# A nanobody against a CheX-like domain, swap by swap

The target is a chemotaxis phosphatase CheX-like domain-containing protein from Planctomycetota: MAPDSMMENIALDIAESTKILFETMVMLDLQHTASFLTDDNHIKTDIIGMVSFTGKYYGVIALFCSQKFSLKIASNLLMTEVTQLTMEVKDAIGEIAKMIADTVRMKISAYYGDMHLSVPVVITGGSISITAINDYPAISDATLSCFSSDPWLIMPFTSHNEKFNIGLLLKESNK

The starting binder is a 113-residue nanobody: EVQLVESGGGVVQPGGSLRLSCVASRIDVSNYAMAWYRQTPGNQRDWLATILSSGNPSYADSVKGRFTVSRDNAKNTVYLQMNSLRPEDTALYYCRDLYKDYWGQGTLVTVSS

The predicted pose of the binder on its target:
């Protein structure tokens, strides 16, 4: 599914900023390809770095990558070889997710209003399913919709035959 | 725009210690990875240390065990504690915001033999 022109421009802006971030912070060259929308909430990946946000809109910004690529990210960011999926790797992935989330917040705040970002959450596993959860008891407004009802905007990247994605899920708060 | 201002450089004898400061404005250092570099005349800037927003540090082999990077988020400041200084540590020292790639103007450290 192709995004509309506004979402496509936002995706290109995020992708270009992500390339710059990786070149400067991680010393990796990224290539991005056409962004797309997907309704599929089941994401097969090894590692997710995730930041949620709230405001006039709520949603999720996520980095999805292989374990192999996560080790490369961590090794380059920490300037030392890291060969195991340790807390250092998760910390590095969380740092990147936070920086991407801050970049996305700055790029889209003119369209969607001010945003409050969560701390990053890093999820690891061999097969990961992300399901929108409508039963979190801390949500104070019963009109909040499940994230799964809106498509993910996926911004795909490659580096040295490794693939990873950035996903953005946005929903207007019903007020 | 972002400004980073290094201070604390000076002249010190071999074996001595110095603490460099990097005070930031228009960014919150608690949110960003920050790094220290140094440069000797005629050479490229050498990476010394990085501190992640989590507080997790990493160091170049040449300074590991002698230098410590830290930060004080209340003062919006990143520090480089340099111990057991050697003449080859003589350099202009810079802090860097890895996120936006901003650099300070540097502070000079001279280790006189």
């Amino acid at each position: 599914m192709a995004p509309d022109s506004m979402m496509e421009n936002i995706a290109l802006d995020i992708a270009e900023s992500t390339k710059i971030l990786f070149e400067t912070m991680v010393m990796l060259d990224l290539q991005h390809t056409a962004s797309f929308l997907t309704d599929d909430n089941h994401i097969k990946t090894d590692i997710i770095g995730m930041v949620s946000f709230t405001g006039k809109y709520y949603g999720v910004i996520a980095l999805f990558c292989s374990q192999k690529f996560s080790l490369k990210i961590a090794s380059n960011l920490l300037m030392t070889e890291v060969t195991q999926l340790t807390m250092e790797v998760k910390d590095a992935i969380g740092e990147i997710a936070k920086m991407i989330a801050d970049t996305v917040r700055m790029k889209i705040s003119a369209y969607y209003g001010d945003m409050h970002l969560s701390v990053p959450v890093v999820i690891t596993g061999g097969s990961i399913s992300i399901t929108a959860i409508n039963d979190y008891p801390a949500i104070s407004d019963a009109t909040l919709s499940c994230f799964s009802s809106d498509p993910w905007l996926i911004m795909p990247f490659t580096s040295h035959n490794e693939k990873f994605n950035i996903g953005l899920l946005l929903k207007e708060s019903n007020k | 725009e972002v400004q980073l201002v290094e201070s604390g450089g000076g002249v010190v004898q071999p074996g001595g210690s110095l603490r460099l400061s990097c005070v930031a404005s228009r960014i919150d250092v608690s949110n960003y990875a920050m790094a220290w570099y140094r440069q000797t005349p005629g050479n490229q800037r050498d990476w010394l240390a990085t501190i992640l927003s989590s507080g997790n540090p990493s160091y170049a082999d040449s300074v590991k065990g002698r230098f410590t990077v830290s930060r004080d988020n209340a003062k919006n400041t990143v520090y480089l504690q340099m111990n057991s200084l050697r003449p080859e540590d003589t350099a202009l020292y810079y802090c860097r915001d890895l996120y936006k790639d901003y650099w300070g103007q540097g502070t000079l450290v001279t280790v006189s033999s």

The site is mostly helical. On the target, Leu21, Met25, Leu77, Leu78, Met99, Met106 and the loop residue Met79 offer hydrophobic surface, alongside polar Thr24 and Thr103, acidic Glu88, Asp91, Glu95 and Asp102, and basic Lys98.

The nanobody's CDR1 lies by target Glu95 and Met99, its CDR2 runs from Leu77 and Leu78 to Asp91 and Glu95, and its CDR3 reaches Leu21, Thr24, Asp102 and Thr103. Both chains are numbered sequentially, without an antibody scheme.

All structures and changes in binding here are computed, not measured. Every swap is in the binder, and each variant is compared with the parent sequence, the best design up to that point.

## 1. p.Asn31Asp

The CDR1 swap p.Asn31Asp is predicted to bind worse. Asn31 only grazes target Lys98 and Met99, whereas the aspartate forms a salt bridge with Lys98. However, binder Ser58 loses its hold on target Leu78, and binder Tyr99 its hydrogen bond to Asp102. An exposed ion pair may be too little to repay those losses.

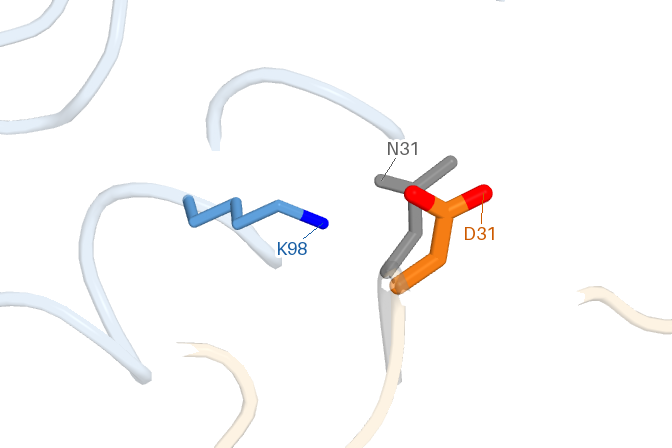
p.Asn31Asp beside target Lys98, with the old side chain gray, the new one orange and target residues blue. Throughout, dashed lines are the polar contacts of just the one model drawn; the discussion ignores those that don't recur across predictions.

## 2. p.Tyr32Ala and p.Ser54Gly

Together, p.Tyr32Ala in CDR1 and p.Ser54Gly in CDR2 are computed to be unfavorable. Tyr32's packing on target Met99 and Ser54's hydrogen bond to Asp91 give way to glancing contact with Glu95. The binder also loses hydrogen bonds from Ala33 to Glu95 and Asn56 to Asp91, and Leu52's packing on Leu78. Trimming the side chains seems to loosen both loops, though the swaps' shares cannot be separated.

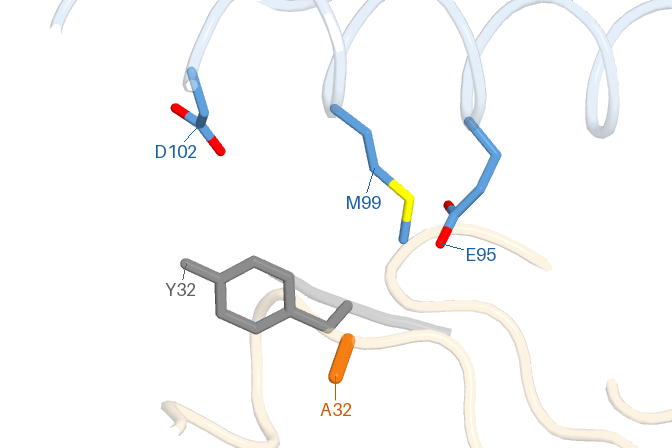
p.Tyr32Ala with target Glu95, Met99 and Asp102.

## 3. p.Asn31Asp and p.Lys100Phe

Pairing p.Asn31Asp with p.Lys100Phe in CDR3 is predicted to be harmless, with no real gain. Asp31 now makes a backbone hydrogen bond with target Lys98. Lys100 only brushes target Met106, and the phenylalanine finds no lasting partner. Binder Ser58 and Tyr99 suffer the same losses as in variant 1, so the contacts do not explain the milder outcome.

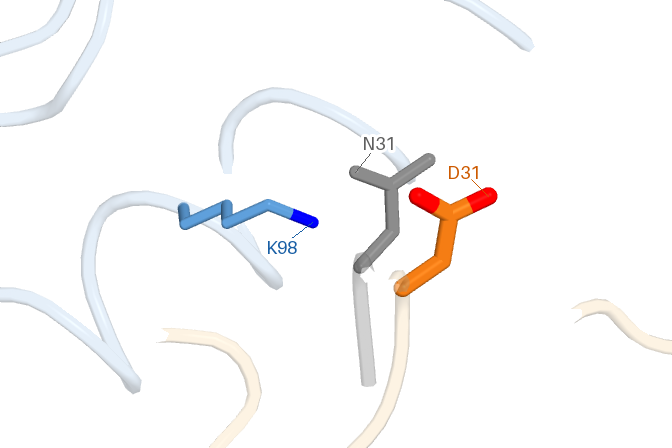
p.Asn31Asp next to target Lys98.

## 4. p.Ser53Asn and p.Ser54Arg

The CDR2 swaps p.Ser53Asn and p.Ser54Arg are predicted to be severely damaging. In the parent sequence, Ser53 hydrogen-bonds to target Glu95 through both backbone and side chain, and Ser54 bonds to Asp91. The variant cannot be placed reliably on the target. Arginine might seem a natural partner for these acids, but one or both larger side chains may crowd this close approach.

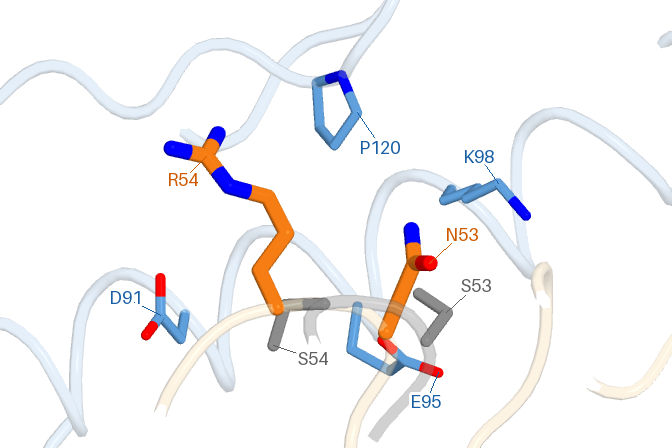
p.Ser53Asn and p.Ser54Arg with target Asp91, Glu95, Lys98 and Pro120.

## 5. p.Leu52Asn and p.Asp101His

With p.Leu52Asn in CDR2 and p.Asp101His in CDR3, the nanobody is predicted to bind far worse. Leu52 normally nestles among target Leu77, Leu78, Asp91 and Glu95, while Asp101 rests against Thr24. No dependable binding arrangement emerges. A polar amide is plausibly a poor partner for the target's leucines, but the histidine could also contribute.

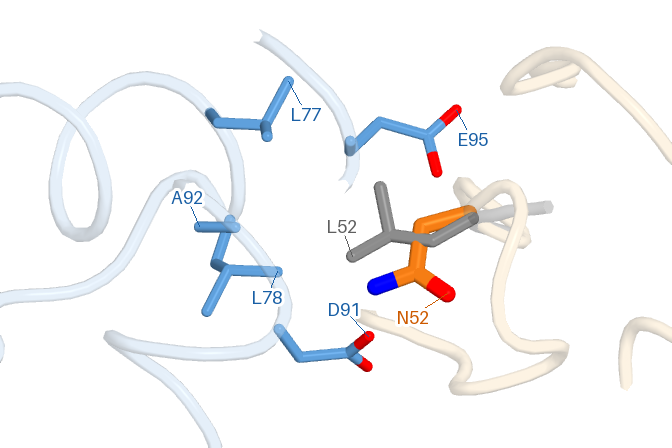
p.Leu52Asn, laid onto the parent's pose, with target Leu77, Leu78, Asp91, Ala92 and Glu95.

## 6. p.Leu98Phe

In CDR3, p.Leu98Phe is predicted to be harmful. Leu98 lightly touches target Thr24 and Met25, so a larger hydrophobic group might have filled a gap. Instead, the variant's placement becomes uncertain, suggesting that a rigid ring is the wrong shape here.

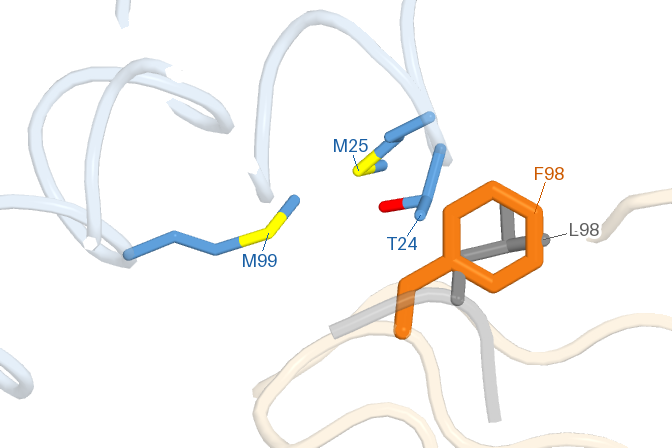
p.Leu98Phe with target Thr24, Met25 and Met99.

## 7. p.Asn56Thr

The CDR2 swap p.Asn56Thr is computed to be strongly favorable. Threonine keeps the hydrogen bond that asparagine makes to target Asp91 and adds packing against Glu88 and Asp91. Across the interface, binder Tyr99 gains contact with target Met25. The compact, branched side chain probably suits this spot by offering a hydroxyl to the acid and a methyl for packing. This variant becomes the parent sequence.

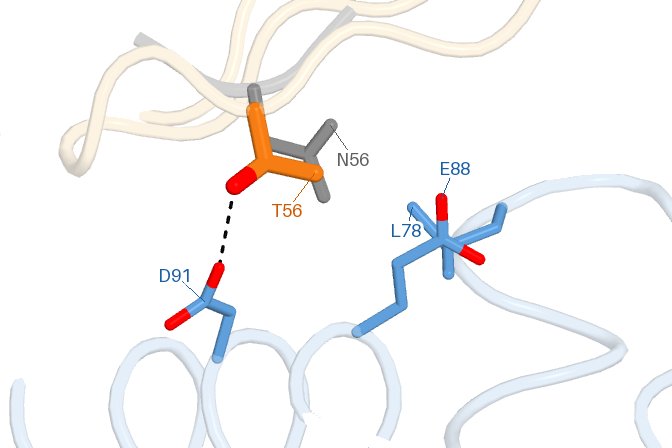
p.Asn56Thr with target Leu78, Glu88 and Asp91.

## 8. p.Tyr32Ile and p.Thr50Asp

Combining p.Tyr32Ile in CDR1 with p.Thr50Asp in CDR2 is predicted to be very harmful. In the current parent, Tyr32 lies on target Met99 and hydrogen-bonds to Asp102, while Thr50 skims Leu77. The variant has no convincing docked position. Isoleucine cannot supply tyrosine's hydroxyl, and aspartate brings charge near hydrophobic surface, so either could be responsible.

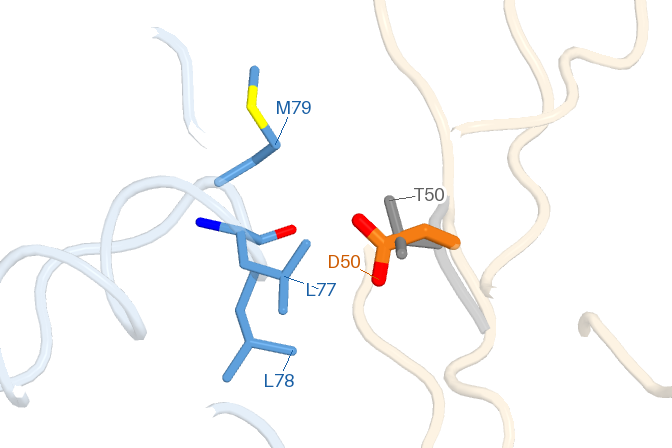
p.Thr50Asp, laid onto the parent's pose, with target Leu77, Leu78 and Met79.

## 9. p.Leu98Lys

The p.Leu98Lys variant is predicted to bind worse. Leu98 now packs against target Met25, whereas lysine only brushes Thr24, Met25, Leu77 and Met79. Binder Tyr99 gains a backbone hydrogen bond with Thr24, apparently too little compensation. This largely nonpolar patch offers a charged side chain no obvious partner.

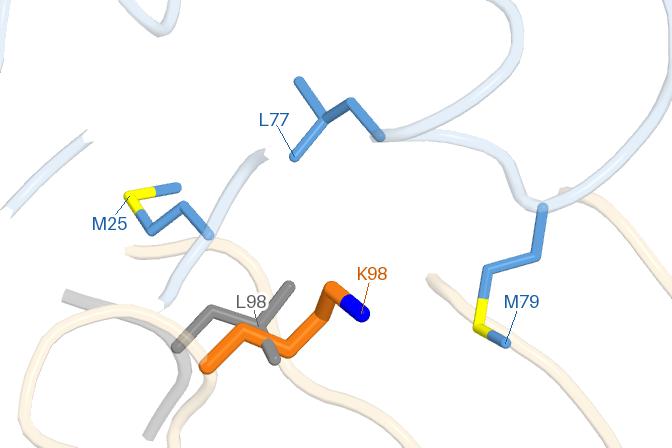
p.Leu98Lys with target Met25, Leu77 and Met79.

## 10. p.Asp28Ile

In CDR1, p.Asp28Ile is predicted to be tolerated, leaving binding about the same. Neither side chain keeps in contact with the target, which probably explains the indifference to such different chemistry. Binder Asn31 gains a backbone hydrogen bond with target Lys98, but the swap is not retained.

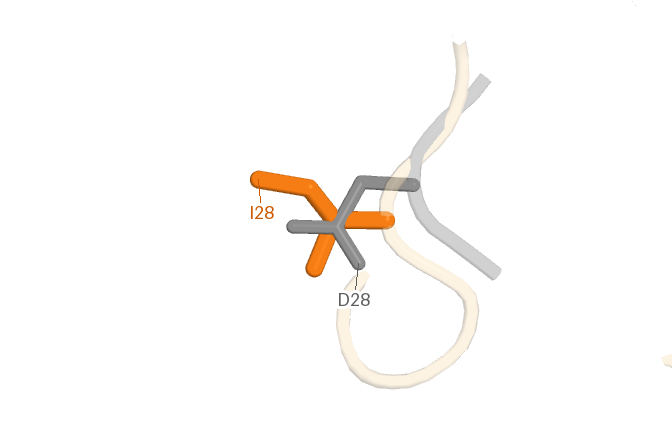
p.Asp28Ile, with no target residue close enough to draw.

## 11. p.Ser53Tyr

On its own, p.Ser53Tyr is computed to be unfavorable. The backbone hydrogen bond with target Glu95 survives, and the ring reaches Lys98 and Pro120, but serine's side-chain bond to Glu95 disappears. A small, well-placed hydroxyl seems worth more here than extra contact area.

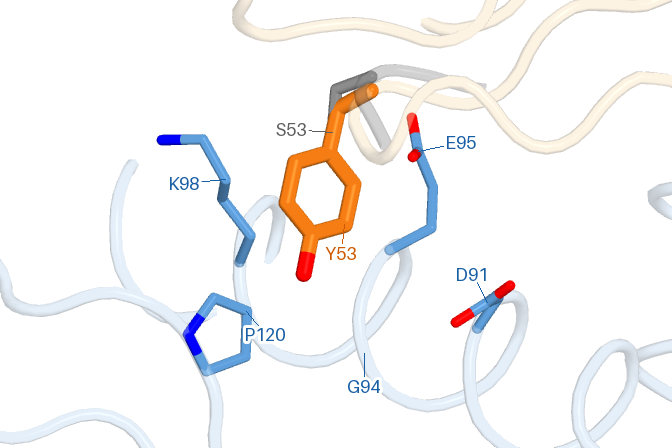
p.Ser53Tyr with target Asp91, Gly94, Glu95, Lys98 and Pro120.

## 12. p.Ser58Tyr

The CDR2 swap p.Ser58Tyr is computed to be neutral and is not kept. Serine packs on target Leu78 and hydrogen-bonds to its backbone. Tyrosine trades that bond for one to Asp91 and spreads across Leu78, Glu88 and Asp91.

Meanwhile, binder Thr56 loses its grip on Asp91, and Leu52 leaves Leu77. Binder Asn31 and Ser53 gain interactions with target Lys98, as does Tyr99 with Thr24. The gains and losses appear to cancel.

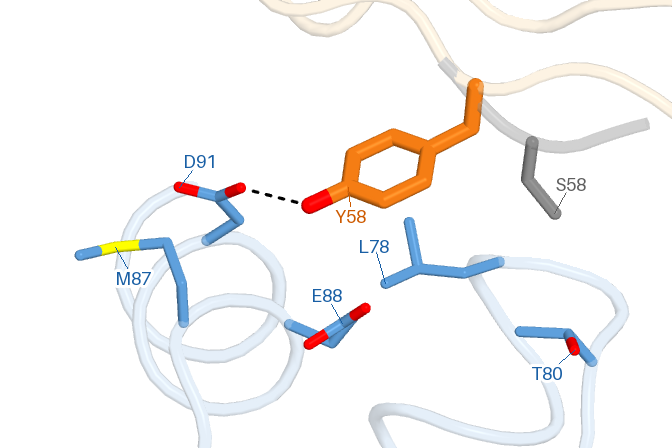
p.Ser58Tyr with target Leu78, Thr80, Met87, Glu88 and Asp91.

## 13. p.Ser54Thr

Adding a methyl with p.Ser54Thr is predicted to be harmless but no improvement. In this parent, Ser54 only grazes target Asp91 and Glu95. Threonine packs against Asp91, but binder Thr56 stops doing so and Tyr99 slips off Met25. Packing seems merely redistributed, and serine stays.

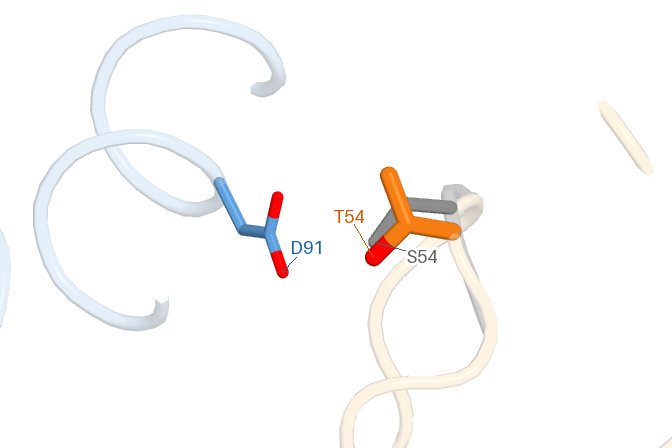
p.Ser54Thr beside target Asp91.

## 14. p.Leu98Thr

The swap p.Leu98Thr is predicted to be damaging. Leucine's packing on target Met25 dwindles to faint contact with Thr24 and Met25, although binder Tyr99 again gains a backbone bond with Thr24. Taken with phenylalanine and lysine, this suggests that the position needs leucine's shape and reach as well as its hydrophobicity.

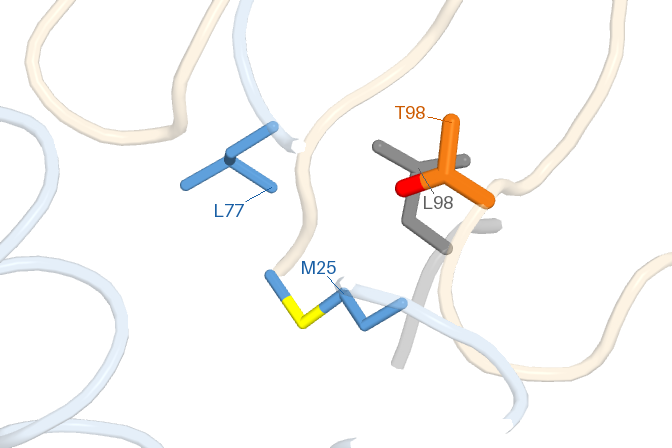
p.Leu98Thr with target Met25 and Leu77.

## 15. p.Ser53His and p.Tyr99Leu

A variant carrying p.Ser53His and p.Tyr99Leu is predicted to bind worse. His53 preserves serine's hydrogen bonding to target Glu95 and adds packing on Glu95 and Lys98. Leu99 still covers target Leu21 and Met25 and gains a backbone bond with Thr24, but lacks tyrosine's contact with Met99 and its hydrogen bonds to Asp102 and Thr103.

Binder Tyr32 also leaves Met99, while Asn31 gains a bond to Lys98. The contacts point toward the missing tyrosine, though neither swap is isolated.

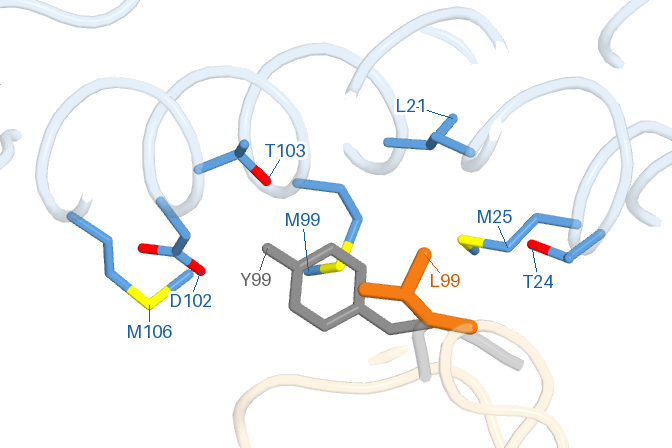
p.Tyr99Leu with target Leu21, Thr24, Met25, Met99, Asp102, Thr103 and Met106.

## 16. p.Leu52Thr

Alone, p.Leu52Thr is computed to be highly unfavorable. Leucine bridges target Leu77, Leu78, Asp91 and Glu95, and with threonine the complex has no well-defined arrangement. The shorter, more polar side chain probably leaves that space underfilled. This fits variant 5 and marks Leu52 as a likely anchor.

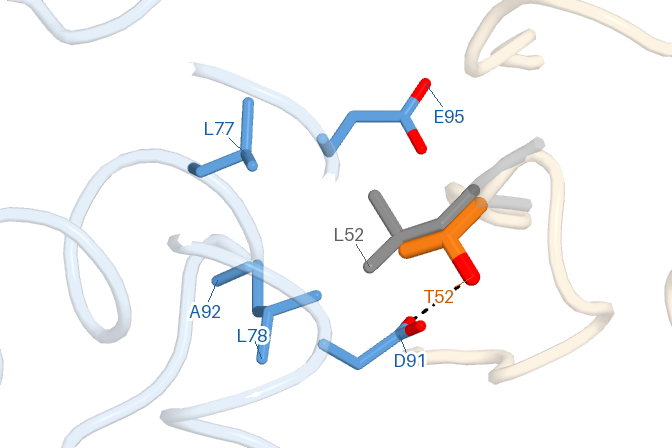
p.Leu52Thr with target Leu77, Leu78, Asp91, Ala92 and Glu95.

## 17. p.Lys100Trp

The CDR3 swap p.Lys100Trp is predicted to be tolerated without benefit. Like lysine, tryptophan makes only passing contact with target Met106. The position seems too peripheral to exploit a large ring, so lysine remains.

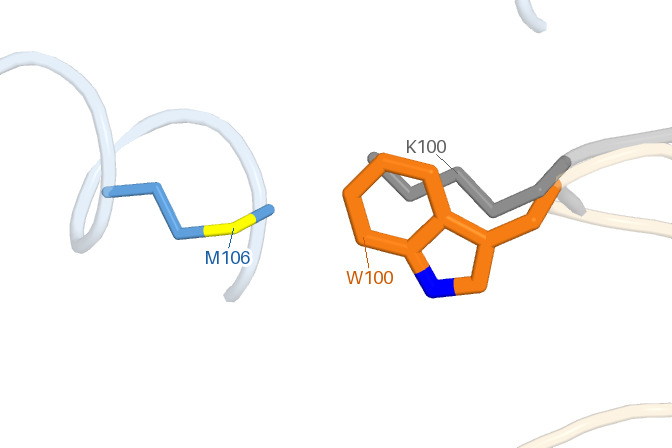
p.Lys100Trp near target Met106.

## 18. p.Asn31Asp and p.Pro57Lys

Together, p.Asn31Asp and the CDR2 swap p.Pro57Lys are predicted to be advantageous. Asn31's packing on target Lys98 gives way to a backbone hydrogen bond from Asp31, while neither residue at position 57 steadily touches the target.

Replacing proline might relax CDR2, and lysine might complement the acidic surface from a distance, but the contacts establish neither. Since p.Asn31Asp alone is unfavorable in the starting design and p.Pro57Lys is never tried alone, the credit belongs to the pair in this background. Both are carried forward.

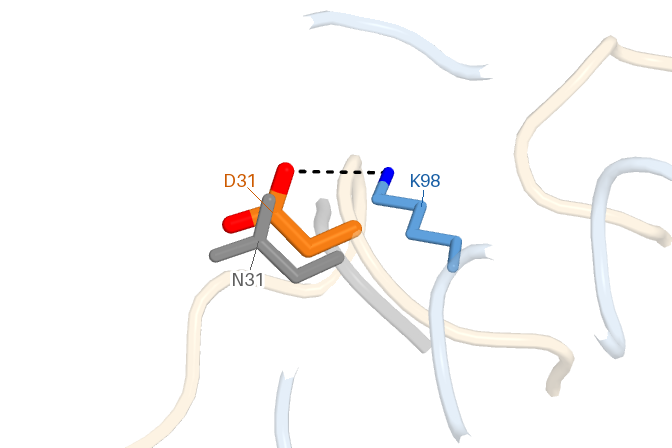
p.Asn31Asp alongside target Lys98.

## The final design

The best design overall carries p.Asn31Asp, p.Asn56Thr and p.Pro57Lys: EVQLVESGGGVVQPGGSLRLSCVASRIDVSDYAMAWYRQTPGNQRDWLATILSSGTKSYADSVKGRFTVSRDNAKNTVYLQMNSLRPEDTALYYCRDLYKDYWGQGTLVTVSS

It is predicted to bind far better than the starting nanobody, with a confidently modelled interface.

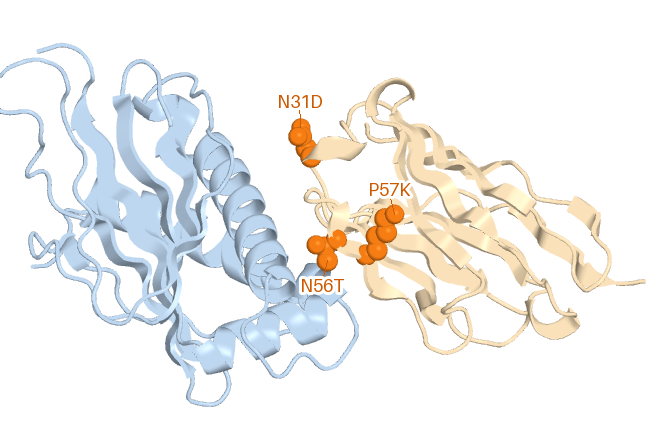
The final complex, with the target pale blue, the binder pale orange and side chains that differ from the start as orange spheres.

## What this target wants

The predictions favor a CDR2 with leucine at 52, seated against target Leu77 and Leu78, and small hydroxyl-bearing neighbors: Ser53 for Glu95, serine or threonine at 54 for Asp91, and Thr56 for Glu88 and Asp91. Ser58 holds target Leu78, though tyrosine does about as well. Framework Trp47 covers Met79.

In CDR3, they favor leucine at 98 against target Met25 and probably tyrosine at 99, whose ring meets Leu21 and Met99 while it hydrogen-bonds to Asp102 and Thr103. Arg96 bonds to the target backbone at Thr24, but is never varied. In CDR1, Tyr32 on target Met99 looks worth keeping, although it is only changed in pairs. Asp31 is favored only together with Lys57, in the Thr56 background.

The models argue against shorter, polar replacements for Leu52, a bulky ring at 53, and aromatic, charged or short side chains at 98. Hydrophobic swaps at 28 and 100 bring no predicted gain, and a new contact is a poor bargain when it displaces established ones.